# Designing a minibinder against an NrdR-like domain

The target was an NrdR-like N-terminal domain-containing protein from Candidatus Saccharibacteria, annotated as a transcriptional repressor. The sequence used may cover only one domain.

Target sequence: MICIYCLSQKTRVLNSRAHRKNPLVWRRRTCTSCGKIFTSYERPSCDDLLIENSHGESNRFNIGTLTISIYLASQHNKKQALYDSFYIAQTVELEVIKISANRLPNDHINTYDLVKITYSILRRFDEAIAMQYAIQQGYISSIKRQRGRPSIQKNDNY

Starting design, an 84-residue minibinder: GDEDRERENRNFRYELNYIAIRLAIDSGDEDAMDTIVPFIRAIDAGDREAVLEILRSSEFLRKILDYYGPDEILRMLGLDEDDQ

In silico complex, binder last:
Amino acid sequence: MICIYCLSQKTRVLNSRAHRKNPLVWRRRTCTSCGKIFTSYERPSCDDLLIENSHGESNRFNIGTLTISIYLASQHNKKQALYDSFYIAQTVELEVIKISANRLPNDHINTYDLVKITYSILRRFDEAIAMQYAIQQGYISSIKRQRGRPSIQKNDNY
Amino acid sequence: GDEDRERENRNFRYELNYIAIRLAIDSGDEDAMDTIVPFIRAIDAGDREAVLEILRSSEFLRKILDYYGPDEILRMLGLDEDDQ
Repeated sequence: MICIYCLSQKTRVLNSRAHRKNPLVWRRRTCTSCGKIFTSYERPSCDDLLIENSHGESNRFNIGTLTISIYLASQHNKKQALYDSFYIAQTVELEVIKISANRLPNDHINTYDLVKITYSILRRFDEAIAMQYAIQQGYISSIKRQRGRPSIQKNDNY
Repeated sequence: GDEDRERENRNFRYELNYIAIRLAIDSGDEDAMDTIVPFIRAIDAGDREAVLEILRSSEFLRKILDYYGPDEILRMLGLDEDDQ
């Protein structure tokens, strides 16, 4: 891996540690050209983790977008909400990877599927946050219609 | 091809968002998301001026601007004006 400071290819790993629960390896690296130290993460490629919108367009899953949505649903302590929203968004990403691995190559998860998965995970952490997220993303009306006619979501947000 | 460039732009957008949120967490600023929300939304909207202005004005995001420079950030986001 090249140095993020001077772009020299002369870097080496000082230390590595596999994450206990997530498919991640973090590495502490040093640049032998400029002497600076940085951390890198080795994780599964997410290049093929696409989310299909209501117009048939596919975009890569965006952890930043999901973190914002969860953060805005979390209206308690701003500092705790930032940490929790990012942690939960990472948990959702891993679940989406697992679900996508069980699908056919062209059977992408859509925005509605992502909102549904996110809601299910949020309920396990805080039902108030989950309800607020469901309202903000329009998912709550789909829950209410589980026996009736579903409504088509026009919102491509998650 | 053009598809490879689009893939690279999508990948950079993901990594930039990840890094920006990581920097916000590490800043210890409880109001950091007041910066991150409009930053990510500006990228999604293709608002070149907003992206660069937020990078310039944010103490914790300016590291991104200092490392890449404004032209390279816009090119990697797929927001450069004349990419023919």

The site was a largely helical surface, where the target's I63, G64, T67, I68, Y71, L82 and F86 offered room for packing. Charged target residues bordered it, including R43, D47, R60, K78 and E93. The binder lay against it with helices 1 and 2 and the loop between them.

All structures and binding outcomes here came from a prediction model, not from experiment. Each variant was compared with the reference, meaning the best design up to that point.

## Early helix 1, the loop and helix 4

R10D, in helix 1, left the binder about as likely to bind, by the model. The arginine had only grazed the target's N59 and R60, whereas the aspartate packed against R60. An acid suits a basic neighbour, but the substitution brought no net gain and was not kept.

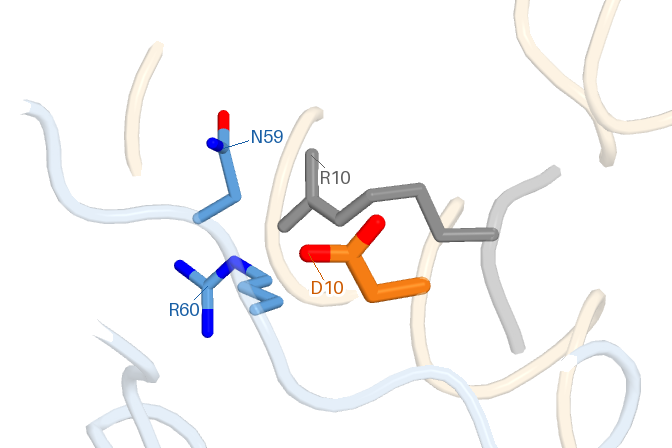
R10D beside the target's N59 and R60, with the old side chain gray, the new one orange and target residues blue. Only one of the repeated predictions is pictured each time, with dashes for its possible hydrogen bonds; the text follows the consensus of the predictions, so the two can differ.

N11R with E30P was far less likely to bind, and the model could not place it with confidence. Binder N11 had hydrogen-bonded to the target's D47 and R60, while E30, in the loop, had only brushed target K78 and K79. A long, positive arginine may have been unwelcome beside R60, though the pair could not establish that.

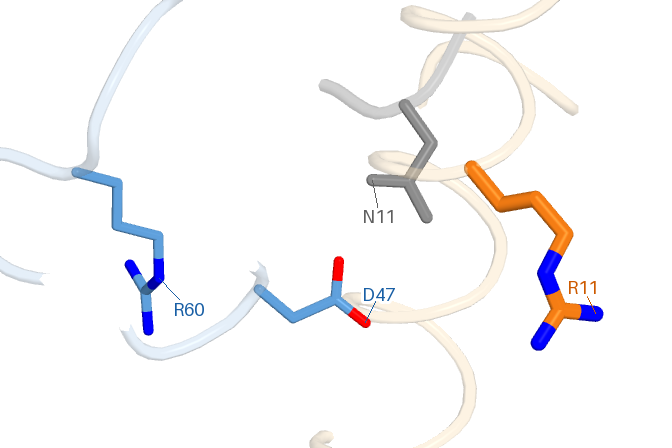
N11R with the target's D47 and R60.

R10D together with K63P made binding more likely, by the model. Binder D10 stayed at the fringe of target N59 and R60. In helix 4, K63 had lacked a steady contact, but proline packed against the target's Y5. Binder R7 also gained a hydrogen bond to the target's D47 backbone, Y14 gained one to target R43, and L23 met target I4. Since R10D alone had been neutral, the proline or the combination probably accounted for the gain. This variant became the reference.

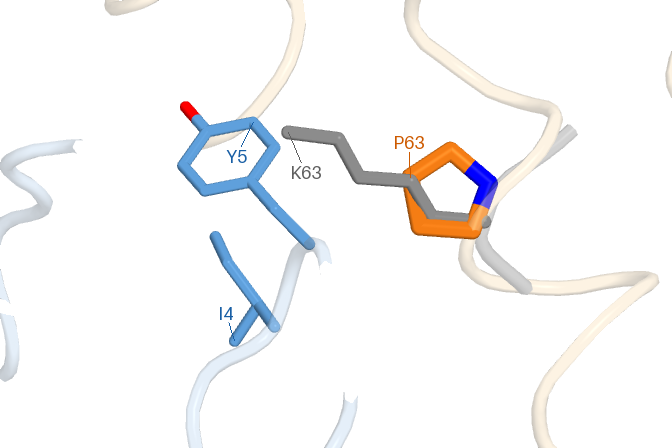
K63P near the target's I4 and Y5, with the old binder laid onto the new pose.

## The face formed by helices 1 and 2

Combining Y14F and D31R gave a variant that the model found far less likely to bind, with no reliable pose. Binder Y14 had packed along target residues R60 to I63 and against E93, hydrogen-bonding to R43 and E93. Binder D31 had formed a salt bridge with target K78. Phenylalanine lacks the hydroxyl and arginine reverses the charge, so either could have been responsible.

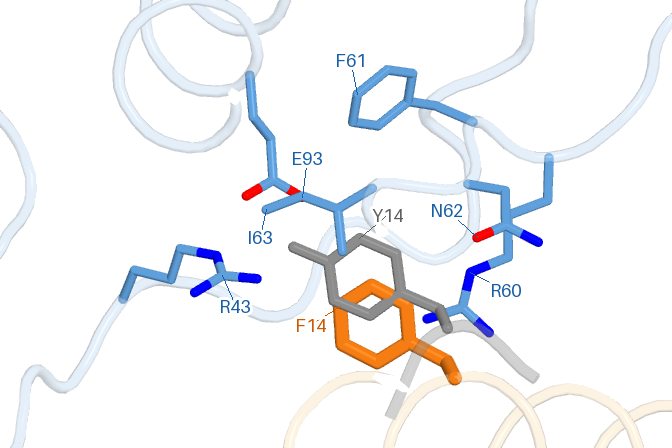
Y14F among the target's R43, R60, F61, N62, I63 and E93.

With R13L, in helix 1, predicted binding became less likely. Both side chains merely skimmed the target's N62, so the local contact did not explain it. Elsewhere, binder R7 lost its bond to target D47, and Y14 its packing on target N62, suggesting an indirect effect.

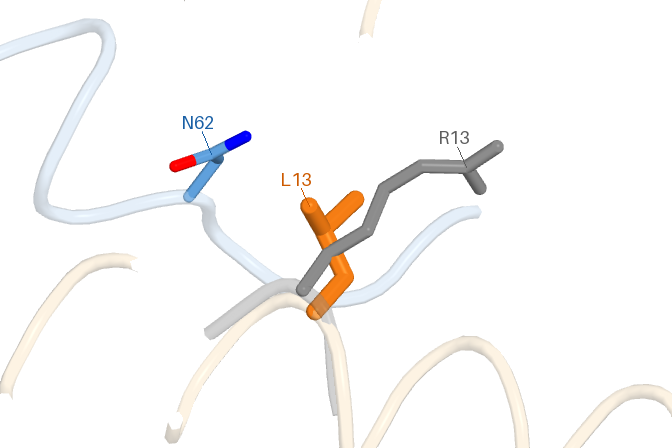
R13L beside the target's N62.

The model judged I25V with E30D far less likely to bind. Binder I25, late in helix 1, had packed against the target's L82, Y83 and F86, and the shorter valine no longer reached L82. Position 30 still touched target K79, but binder D31 lost its salt bridge to K78, and Y14 its packing on target N62. A new hydrogen bond from binder Y18 to target Q90 evidently did not compensate. Either shortened side chain may have loosened the fit.

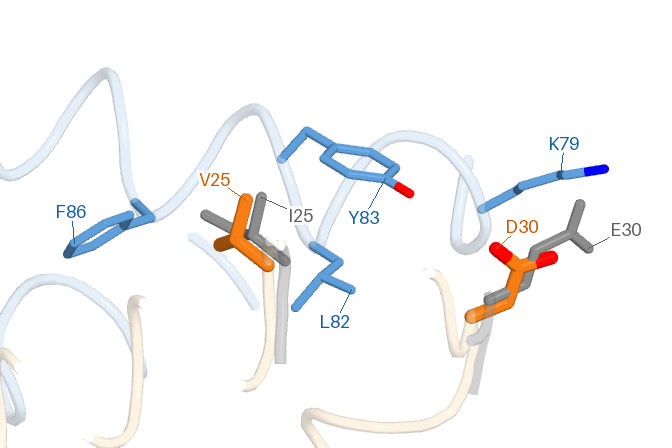
I25V and E30D with the target's K79, L82, Y83 and F86.

G28D paired with V37Y was much less likely to bind, by the model, and its placement was uncertain. Binder G28, in the loop, had lain at the edge of target K79, and V37, in helix 2, had packed against target I68. Tyrosine may have been too bulky there, or the loop may have needed glycine's flexibility.

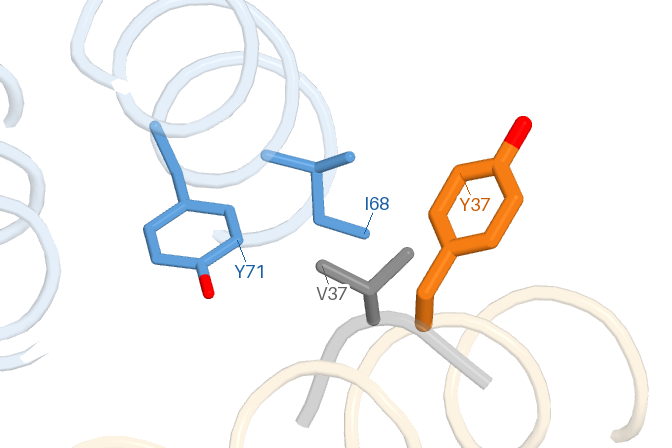
V37Y with the target's I68 and Y71.

Y14T, on its own, sharply lowered the modelled likelihood of binding. Threonine kept only the packing against target R60, giving up both the hydrogen bonds to R43 and E93 and the contacts along F61 to I63. Binder L23 and P63 also left the target's I4 and Y5. A hydroxyl on a short side chain apparently could not replace one carried on a long aromatic ring.

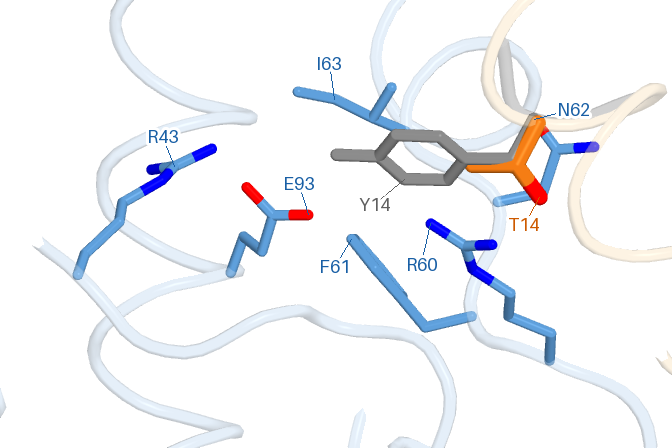
Y14T among the target's R43, R60, F61, N62, I63 and E93.

## Along helix 1 and across to helix 2

D26Q made the binder less likely to bind in the model. The aspartate, late in helix 1, had only brushed the target's Y5, and glutamine found no stable partner. Binder R7 lost its bond to target D47, and Y14 its packing on target F61 and N62. Why these distant contacts changed was unclear.

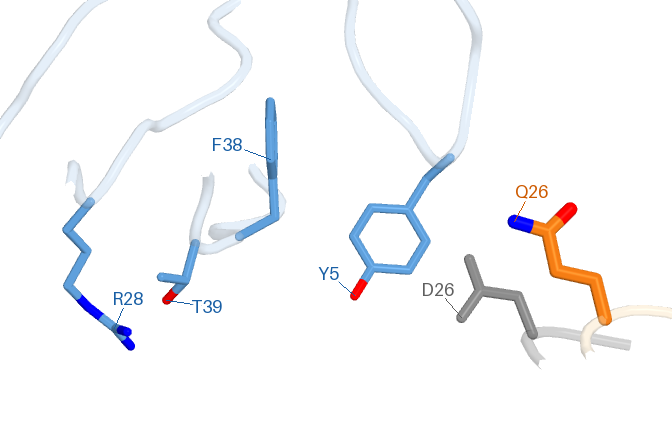
D26Q near the target's Y5, R28, F38 and T39.

For R7L with E30D, the model again put binding as less likely. Leucine could not reproduce binder R7's hydrogen bond to the target's D47 backbone, and position 30 slipped from packing on target K79 to grazing K78 and K79. Binder R22 gained a hydrogen bond to target Y41. E30D had now appeared in two poorer variants, but never alone, so its share remained unknown.

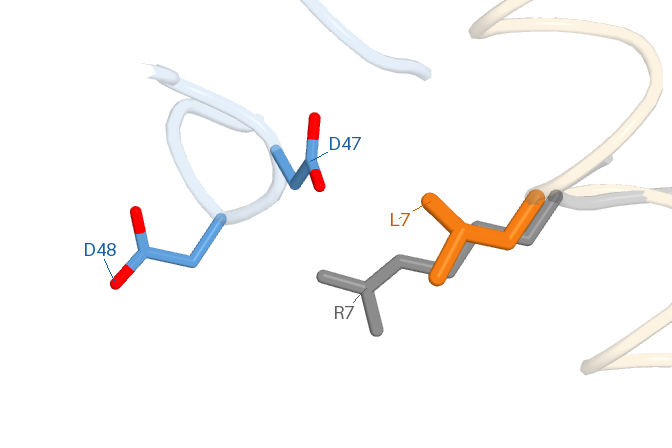
R7L with the target's D47 and D48.

N17S, in the middle of helix 1, was more likely to bind, by the model. Asparagine had hydrogen-bonded to the target's N62, whereas serine only lightly touched N62 and G64. Binder D10 now packed on target R60, and D44 hydrogen-bonded to target T65, although binder L23 and P63 lost their contacts with target I4 and Y5. The smaller side chain may have let both helices settle better, at the price of its own hydrogen bond. This became the reference, carrying R10D, K63P and N17S.

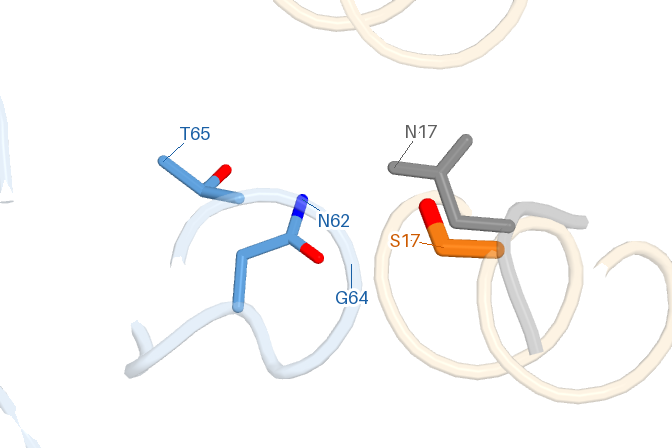
N17S beside the target's N62, G64 and T65.

N11E plus I40T left the design far less likely to bind, according to the model. Glutamate lost binder N11's hydrogen bond to target R60, despite its complementary charge. In helix 2, I40 had covered the target's G64 and I68, but the smaller, more polar threonine reached only I68. Binder Y14 lost its packing on target R60 and N62, and D44 its bond to target T65. Either substitution could have unseated the binder.

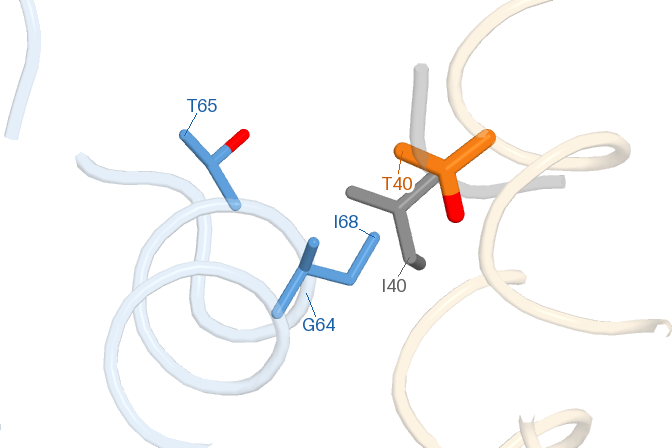
I40T with the target's G64, T65 and I68.

## Late helix 1 and the loop into helix 2

R22Q made no real difference to the predicted chance of binding. Binder R22 had packed against the target's F86, which glutamine scarcely reached, while binder R7 gained a salt bridge to target D48. The packing may have been dispensable, or offset by the new bridge. The reference stayed.

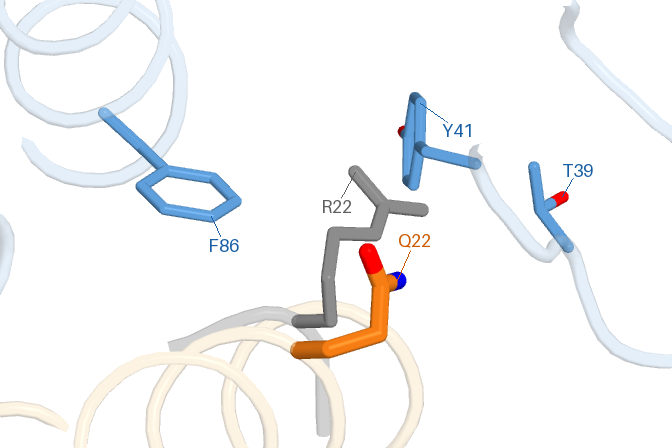
R22Q near the target's T39, Y41 and F86.

D26A was about as likely to bind as the reference, by the model. Alanine packed against the target's Y5, where aspartate had held no steady contact. That small nonpolar contact apparently added little, and the substitution was not kept.

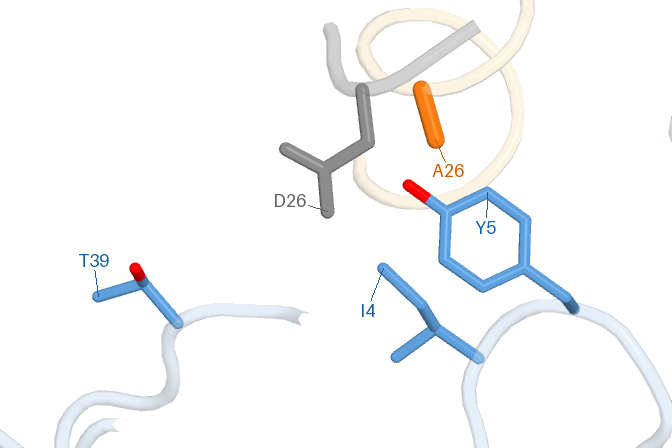
D26A near the target's I4, Y5 and T39.

Pairing D26A with E30P also left the modelled likelihood of binding essentially unchanged. Alanine again met the target's Y5, and proline, like glutamate, only skirted target K78 and K79. This loop position seemed to tolerate a rigid, uncharged residue, but the pair was not carried forward.

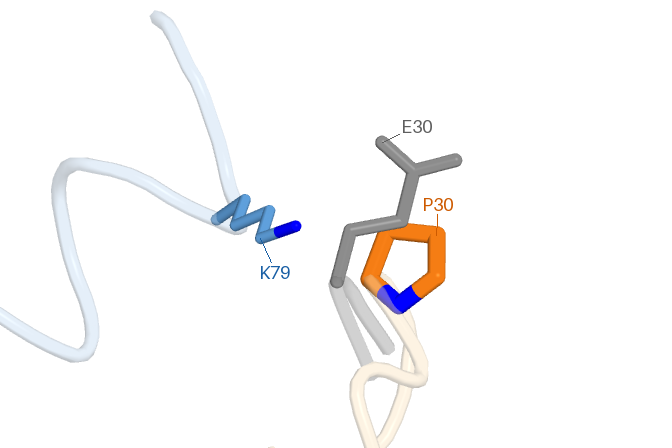
E30P beside the target's K79.

E30P with F39L came out level with the reference in predicted likelihood of binding. Proline stayed at the margin of target K78 and K79, and neither residue at position 39, in helix 2, held a steady target contact. The repeated tolerance of E30P pointed to N11R as the likelier cause of their earlier joint loss, although the reference had since changed.

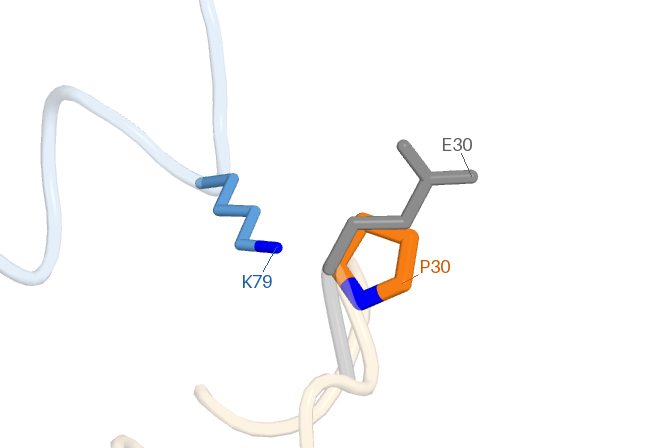
E30P, from the variant with F39L, beside the target's K79.

## The whole interface

The best design carried R10D, K63P and N17S. By the model, it was far more likely to bind than the starting design, and its interface was predicted with confidence.

Final design: GDEDRERENDNFRYELSYIAIRLAIDSGDEDAMDTIVPFIRAIDAGDREAVLEILRSSEFLRPILDYYGPDEILRMLGLDEDDQ

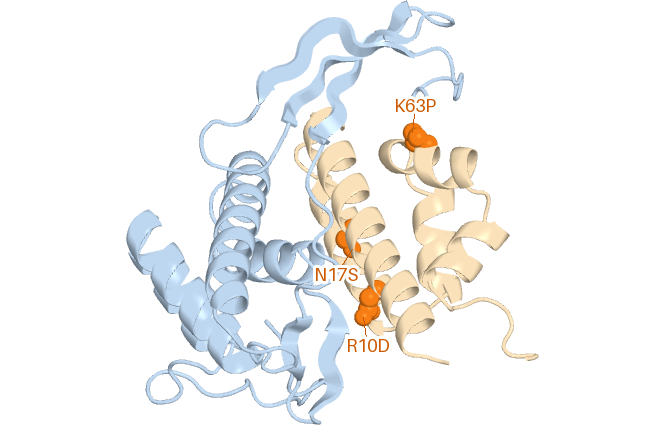
The final complex, with the target pale blue, the binder pale orange and side chains that differ from the start as orange spheres.

The predictions favored tyrosine at binder position 14, with its ring along target R60 to I63 and its hydroxyl bonding to R43 and E93. They favored a small serine at 17 and, less certainly, asparagine at 11 facing target R60. Binder D10 with P63 helped as a pair, though the proline's target contact did not last.

The best design's nonpolar core set binder Y18, I21 and I25 against target F86 and its neighbours, and M33, V37 and I40 against target I68. At the rim, binder D31 and D34 formed salt bridges with target K78, and D44 hydrogen-bonded to target T65.

The predictions argued against threonine at binder position 14, leucine at 13 and glutamine at 26. On the weaker evidence of paired substitutions, they also discouraged a charge at 11, a positive residue at 31, smaller side chains at 25 or 40, and a bulky one at 37. Glutamine at 22, alanine at 26, proline at 30 and leucine at 39 were tolerated without predicted benefit.